Designing a minibinder for biotin carboxyl carrier protein

The target is the biotin carboxyl carrier protein of acetyl-CoA carboxylase, from the Terrabacteria group.

Target sequence: MNQKQEREVRDVTKTDYLNQVLQLMERFTESEMTGLQLEVDGLKLNLKKEVKEIVQNIASTPMVQPVIEVSPVSQTQVMTTAPIETTLPKEQTNIQEVKAPLVGTFYGSNAPGAKAFVSVGDQVKKGQPLCIIEAMKVMNEIESPCDGIIKEIKVTNEEAIGYDQVLMLIEV

Starting binder: GLRVLRLLIRLMDEAEAVLKAVAKKIRGLSKRERRRIMRNVTRMLYMLIIYELVENIPPEELKSIEINYPGGTIRPPPPP

Folding the sequences together gives this model.
């Protein structure tokens, strides 16, 4: 006959829900995932693993000594002279190739007609999204392996790409 | 919602089992090759998790999902 009553009791109990969430958290902790975001009807879950090897003290250096100058006179924002540092754009021989980690279809933007993730000449940071490779109807967002400047993009939107195919060059 | 959690947990268990089996089979390869293969297999398995969830759970019940892993992020395509 029907077994729905036993299953419905288990499906609606708050204790069963909590147990499943705890099991999911355990699996996430043991996995290679660094993040898992999930929204199911009535539940929003956002799991993250932080990389503990943060060797830069970015937040502590620039803001450790706030120089508070209560200047009653003209501390108005004056941007009359822009060139502050003598930056010499040099051709670097250090080129990092971004290669396709899987076979699929290349997309340079999030959606048709949307702004491209990056263009030639753009500054990028490690972890910044560069493109999407679609395979098996799943979107795989590819992140920059390093900081640098996009030197060249060797593929075009909607192009079929192979494994290890060079997608773009980053000047480090 | 509870069936989504159960399915996801099962898919993650199956992925982990495959990863362990692959790791055992490639022990004779160099460290660089083992790391490359494990990363590729992990990516494929996580893509399959997302695929299976989207194929088996209606979008009204699974409103969003995203998996982050070293080197990338995996999500379903936008709805048609």
């Amino acid at each position: 006959m029907n077994q729905k009553q036993e299953r419905e009791v288990r499906d609606v109990t708050k204790t069963d829900y909590l147990n499943q969430v705890l099991q999911l958290m355990e699996r996430f902790t043991e996995s290679e995932m660094t993040g898992l975001q999930l929204e199911v009807d009535g539940l929003k879950l956002n799991l993250k693993k932080e990389v503990k090897e943060i060797v830069q003290n970015i937040a502590s250096t620039p803001m450790v000594q706030p120089v508070i100058e209560v200047s009653p006179v003209s501390q108005t924002q004056v941007m009359t002279t822009a060139p502050i540092e003598t930056t010499l754009p040099k051709e670097q021989t250090n080129i990092q190739e971004v290669k396709a980690p899987l076979v699929g279809t290349f997309y340079g933007s999030n959606a048709p007609g949307a702004k491209a993730f990056v263009s030639v000449g753009d500054q990028v940071k490690k972890g910044q999204p560069l493109c999407i490779i679609e395979a098996m109807k799943v979107m795989n967002e590819i992140e920059s392996p390093c900081d640098g400047i996009i030197k060249e993009i060797k593929v075009t939107n909607e192009e079929a790409i192979g494994y290890d195919q060079v997608l773009m060059l980053i000047e480090v | 919602g509870l069936r989504v959690l159960r399915l996801l947990i099962r898919l993650m268990d199956e992925a982990e089992a495959v990863l362990k089996a692959v790791a055992k089979k490639i022990r004779g390869l160099s460290k660089r090759e083992r790391r490359r293969i494990m990363r590729n297999v992990t990516r494929m398995l996580y893509m399959l998790i997302i695929y299976e969830l989207v194929e088996n759970i209606p979008p009204e019940e699974l409103k969003s999902i995203e998996i982050n892993y070293p080197g990338g992020t995996i999500r379903p395509p936008p709805p048609p």

Every structure and binding change here is predicted by a computational model, not measured.

What does I65E do in the binder's first strand? The variant is predicted to bind far worse, so the starting design remains the incumbent. Isoleucine rests against target L38, while glutamate only grazes L38 and Q37. Losing that snug nonpolar fit is the likely cause.

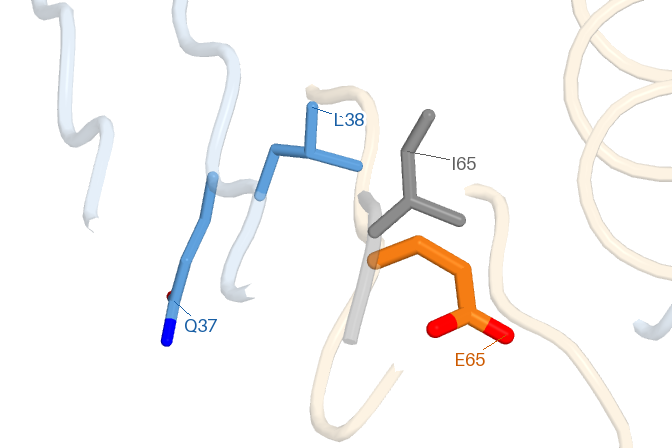
I65E beside target Q37 and L38, with the old side chain gray, the new one orange and target residues blue. Dashes in these pictures mark polar contacts in a single prediction; some don't hold up in repeat predictions, and the text doesn't count them.

How about R43M+V54Q+N68T? This combination is expected to help, and it becomes the incumbent. In the binder's second helix, M43 keeps arginine's contacts with target P101 and N140 and adds L102, a natural match for methionine. Binder Q54 hydrogen bonds to the backbone of target K137, where valine had no lasting contact. In the first strand, T68 gives up a hydrogen bond to target Q37 but keeps its backbone pairing. No single substitution can take the credit.

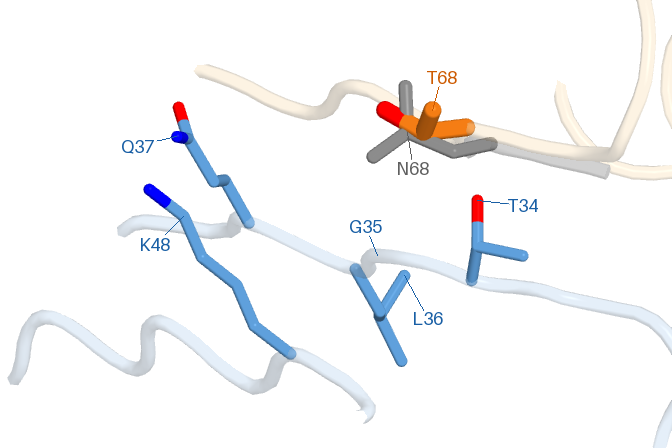
N68T with target T34, G35 and Q37.

What comes of G1R+E66T+T73F? By the model, this variant is far less likely to bind. The binder's first residue loses its backbone hydrogen bond to target D41. Both strand substitutions preserve their backbone bonds, to target Q37 and E141, but binder I74 slips off target N140. Either loss may contribute.

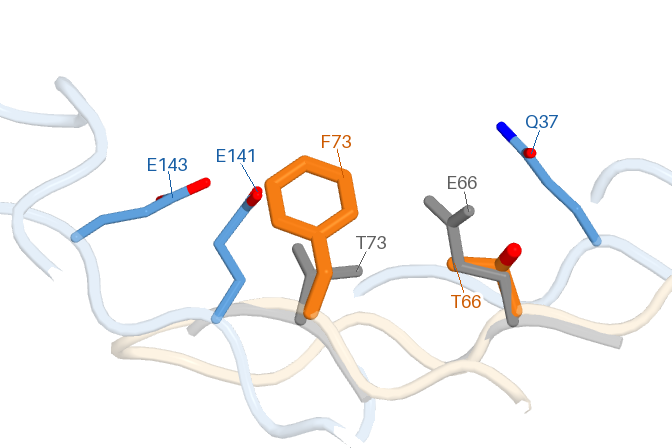
T73F and E66T near target Q37, E141 and E143.

How does M12L+P76A+P77I fare? It is computed to be unfavorable. In the binder's first helix, L12 touches target R27 and M33 as methionine did. In the tail, A76 stays peripheral, while I77 adds contacts with target E134 and V138 and a backbone hydrogen bond to K137. Binder Y46 loses its packing against target E32, but the contacts offer no clear explanation overall.

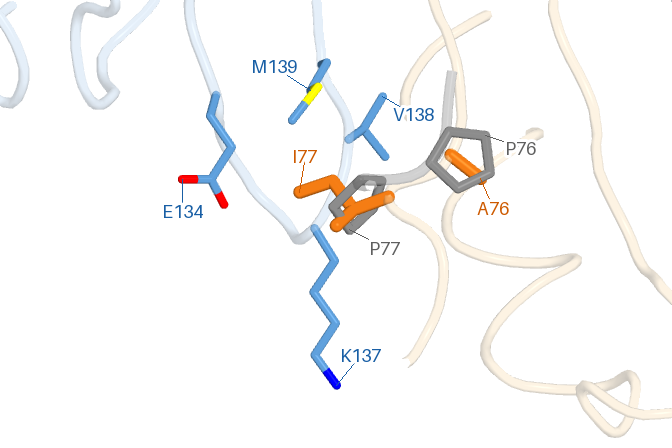
P77I and P76A beside target E134, K137, V138 and M139.

What happens with R3K+N40S+M47I? The result is expected to be a weaker binder. Binder positions 3 and 40 have little or no target contact before or after. In the second helix, M47 reaches target L102, M136, V138 and N140, whereas isoleucine retains only L102 and V138. Methionine's flexible length may suit this largely nonpolar patch better.

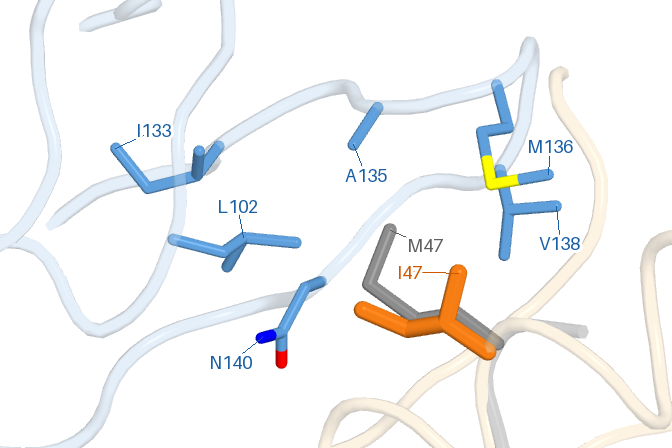
M47I among target L102, M136, V138 and N140.

What does the model make of G1I+S64R+G71Y? It is expected to hurt considerably. Binder I1 trades a backbone hydrogen bond for packing against target Y17, D41, G42 and L43, and binder R64 adds a hydrogen bond to target Q37. In the loop between the binder's strands, Y71 loses glycine's backbone bond to target E143, perhaps because the turn needs glycine's flexibility. Binder T42 and Y46 also lose their packing against target E32.

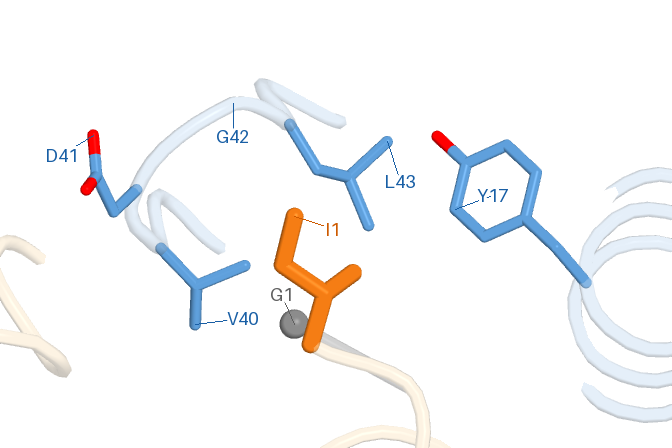
G1I near target Y17, D41, G42 and L43.

And M47V+G71D+P76D? Predicted binding is far worse. Valine at 47 merely brushes target M136, again suggesting that reach matters. Neither loop aspartate holds a contact, and replacing binder G71 once more removes the backbone bond to target E143.

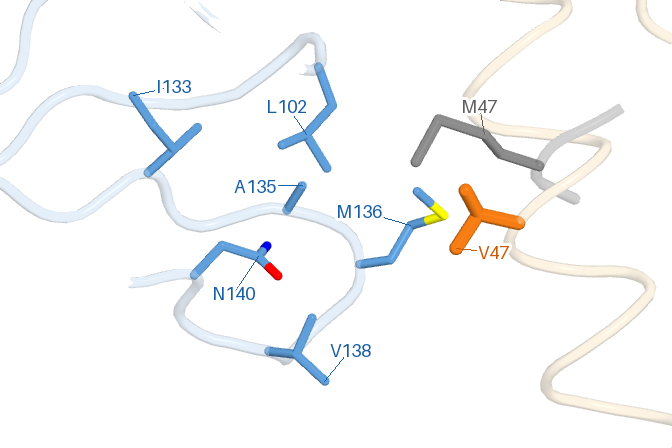
M47V among target L102, M136, V138 and N140.

What is the effect of Y46L alone? Predicted binding is about the same, and the incumbent stays. In the binder's second helix, tyrosine lies against target E32 and M33 and hydrogen bonds to their backbone. Leucine keeps only the M33 packing, so those hydrogen bonds appear dispensable here.

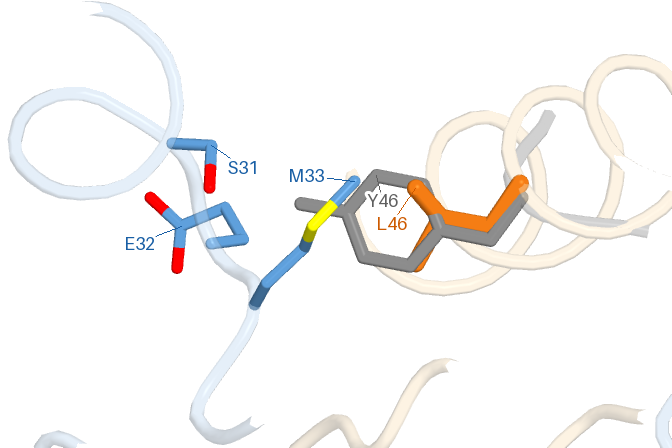
Y46L next to target S31, E32 and M33.

Where does S64Y lead? The model finds it about as likely to bind, and serine is retained. Both residues pair with target E39 through the strand backbone. Tyrosine adds packing against target Q37, possibly offset by binder G1 losing its bond to target D41.

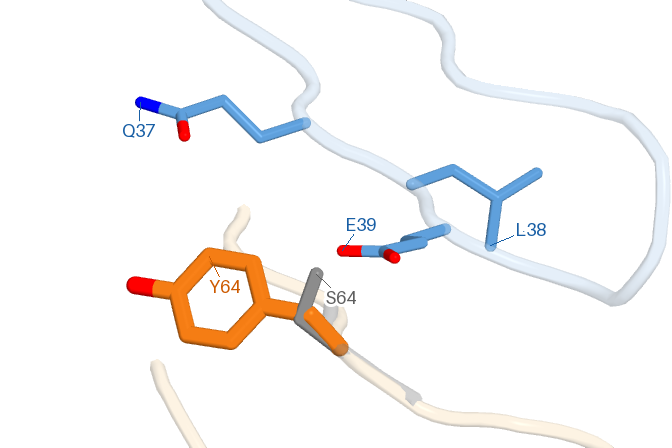
S64Y alongside target Q37, L38 and E39.

What about L2P+L8D+L48R? This variant is expected to be a far weaker binder, and the model cannot place it reliably on the target. In the incumbent, L2 contacts target D16, Y17 and Q20, L8 meets target L24, and L48 meets target M136. Trading helical leucines for proline and charged residues plausibly spoils that packing, though the new contacts are unknown.

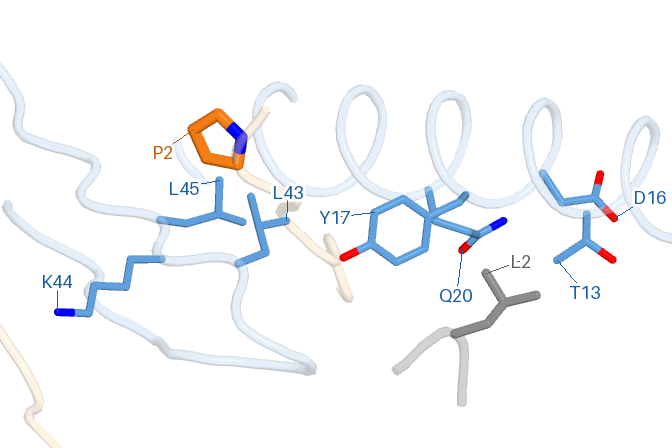
L2P, overlaid on the incumbent's pose, near target D16, Y17 and Q20.

How does T68K compare? It is predicted to bind better and becomes the incumbent. Like threonine, lysine makes backbone bonds with target T34 and G35 and sits against G35, so the contacts do not explain the gain. Longer-range attraction to the target's acidic residues is one possibility.

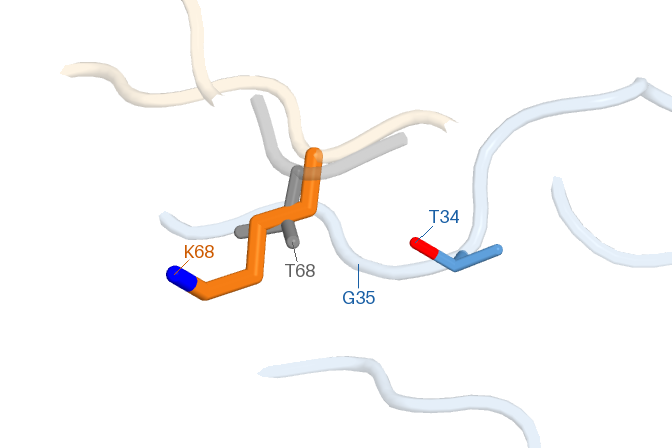
T68K beside target T34 and G35.

What follows from I65L+K68T+Y69F? The combination is computed to be strongly unfavorable. All three sit in the binder's first strand. L65 only skims target L38, hinting that isoleucine's shape matters as well as its nonpolar character. K68T reverses the previous gain, and F69 lacks the hydroxyl with which tyrosine can hydrogen bond to target N140.

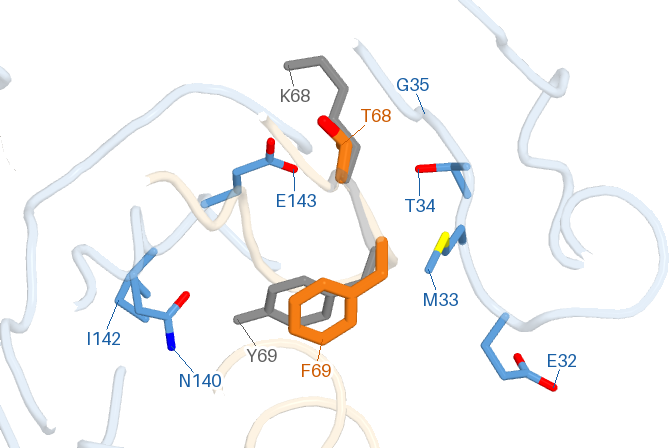
K68T and Y69F near target T34, G35 and N140.

How does I49S+Y51V+I74H turn out? It is far less likely to bind, by the model. Binder S49 loses a faint contact with target M33, while V51 still meets target M136. In the second strand, H74 reaches target V138 and hydrogen bonds to N140, but binder M43 and M47 lose their packing against N140, and Y69 its hydrogen bond. The polar newcomer may displace more than it supplies.

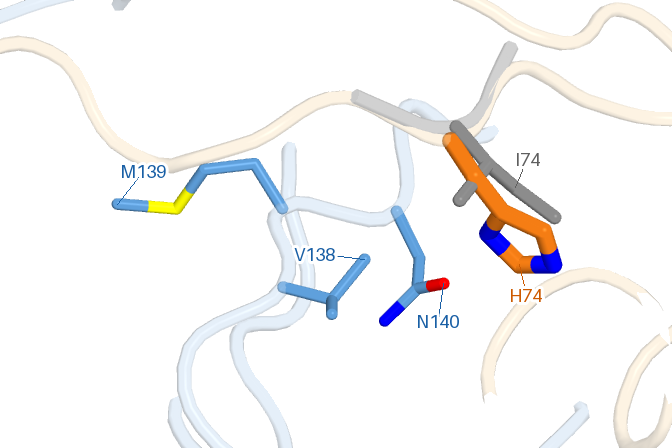
I74H with target V138, M139 and N140.

What does L5A+R36K+I74K bring? This variant is predicted to bind much worse. Alanine gives up most of binder L5's contact with target Y17 and Q20. Binder K36 exchanges a hydrogen bond to target Y163 for a salt bridge with D164. K74 behaves like histidine, bonding to target N140 while the same three binder contacts vanish, which suggests that large polar residues fit poorly here.

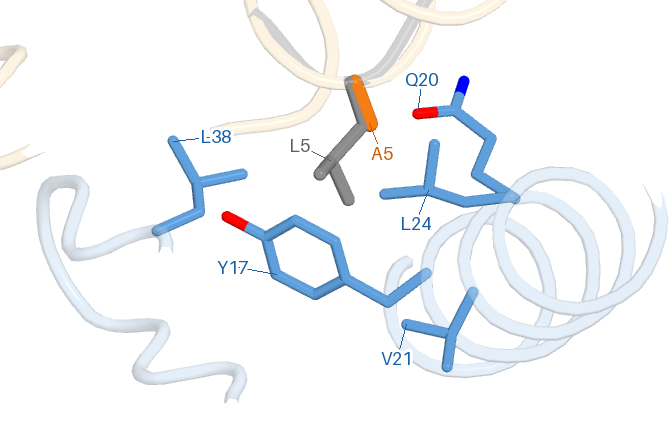
L5A near target Y17, Q20, V21 and L24.

What does Y69F do by itself? It is expected to hurt a great deal. Phenylalanine loses both the hydrogen bond and the packing with target N140, and only brushes target E32, M33 and T34. Binder M43 also leaves target L102, and binder G71 loses its bond to target E143. In this incumbent, the hydroxyl seems to help hold the surrounding interface in place.

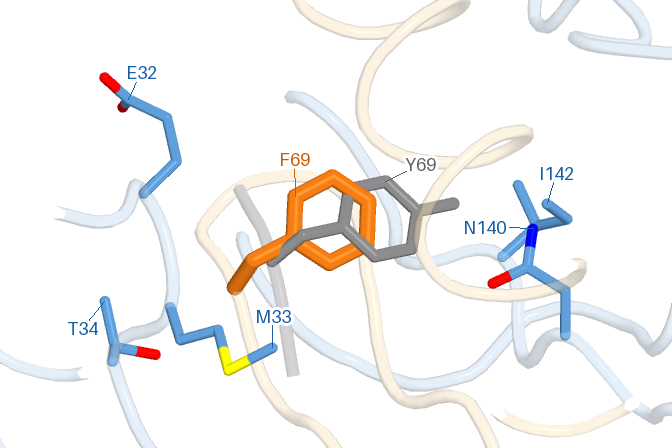
Y69F among target E32, M33, T34 and N140.

And L19R+Y69F+I74V? This variant is expected to be a stronger binder and becomes the incumbent. In the binder's first helix, R19 lies against target E32 and forms a salt bridge with it, where leucine had no lasting contact. F69 still lacks the bond to target N140, while V74 keeps isoleucine's contact there. Binder M12 gains target L24 and F28, and this time binder M43 keeps target L102 and G71 keeps target E143. Since Y69F alone is computed to be unfavorable, L19R, I74V or both appear to compensate, though neither is tested separately.

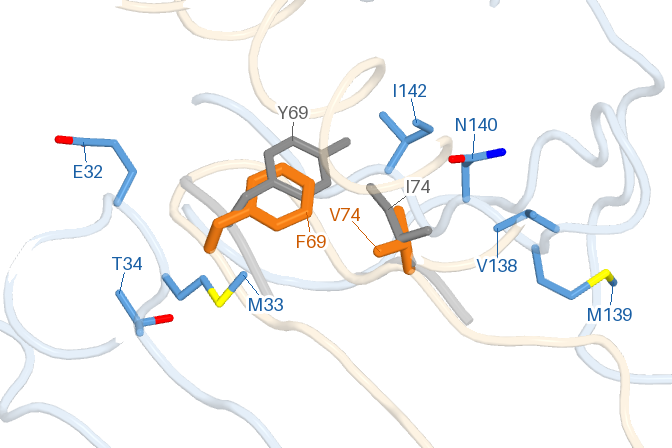
Y69F and I74V near target E32, M33, T34 and N140.

That variant is the best overall. It carries L19R+R43M+V54Q+N68K+Y69F+I74V relative to the starting design and is predicted to bind far better, with a confidently modelled interface.

Final binder: GLRVLRLLIRLMDEAEAVRKAVAKKIRGLSKRERRRIMRNVTMMLYMLIIYELQENIPPEELKSIEIKFPGGTVRPPPPP

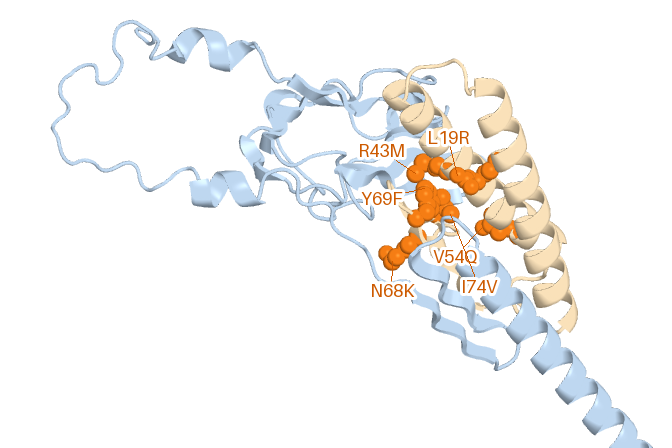
The whole final complex, with the target pale blue, the binder pale orange and side chains that differ from the start as orange spheres.

So what does this target want? The predictions favor a binder whose two strands pair backbone to backbone with the target, along T34 to E39 and M139 to E141, while its helices supply nonpolar packing. In the first helix, leucines at 2, 5 and 8, with I9 and M12, cover the target helix around Y17 to F28, and binder D13 and R19 make salt bridges with target R27 and E32. In the second, long, flexible methionines at 43 and 47 suit the patch around target L102 and V138. Along the strands and their loop, the model favors isoleucine at 65, lysine at 68, glycine at 71 and a compact nonpolar residue at 74. Binder positions 46 and 64 each tolerate a quite different side chain.

The predictions argue against glutamate at 65, and against removing the hydroxyl at 69 without the accompanying substitutions at 19 and 74. Less certainly, because these changes come in groups, they disfavor shorter branched residues at 47, large polar ones at 74, replacing glycine at 1 or 71, and trading interface leucines for alanine, proline or a charge. A new contact is no assurance of better predicted binding, especially when existing ones are lost to make it.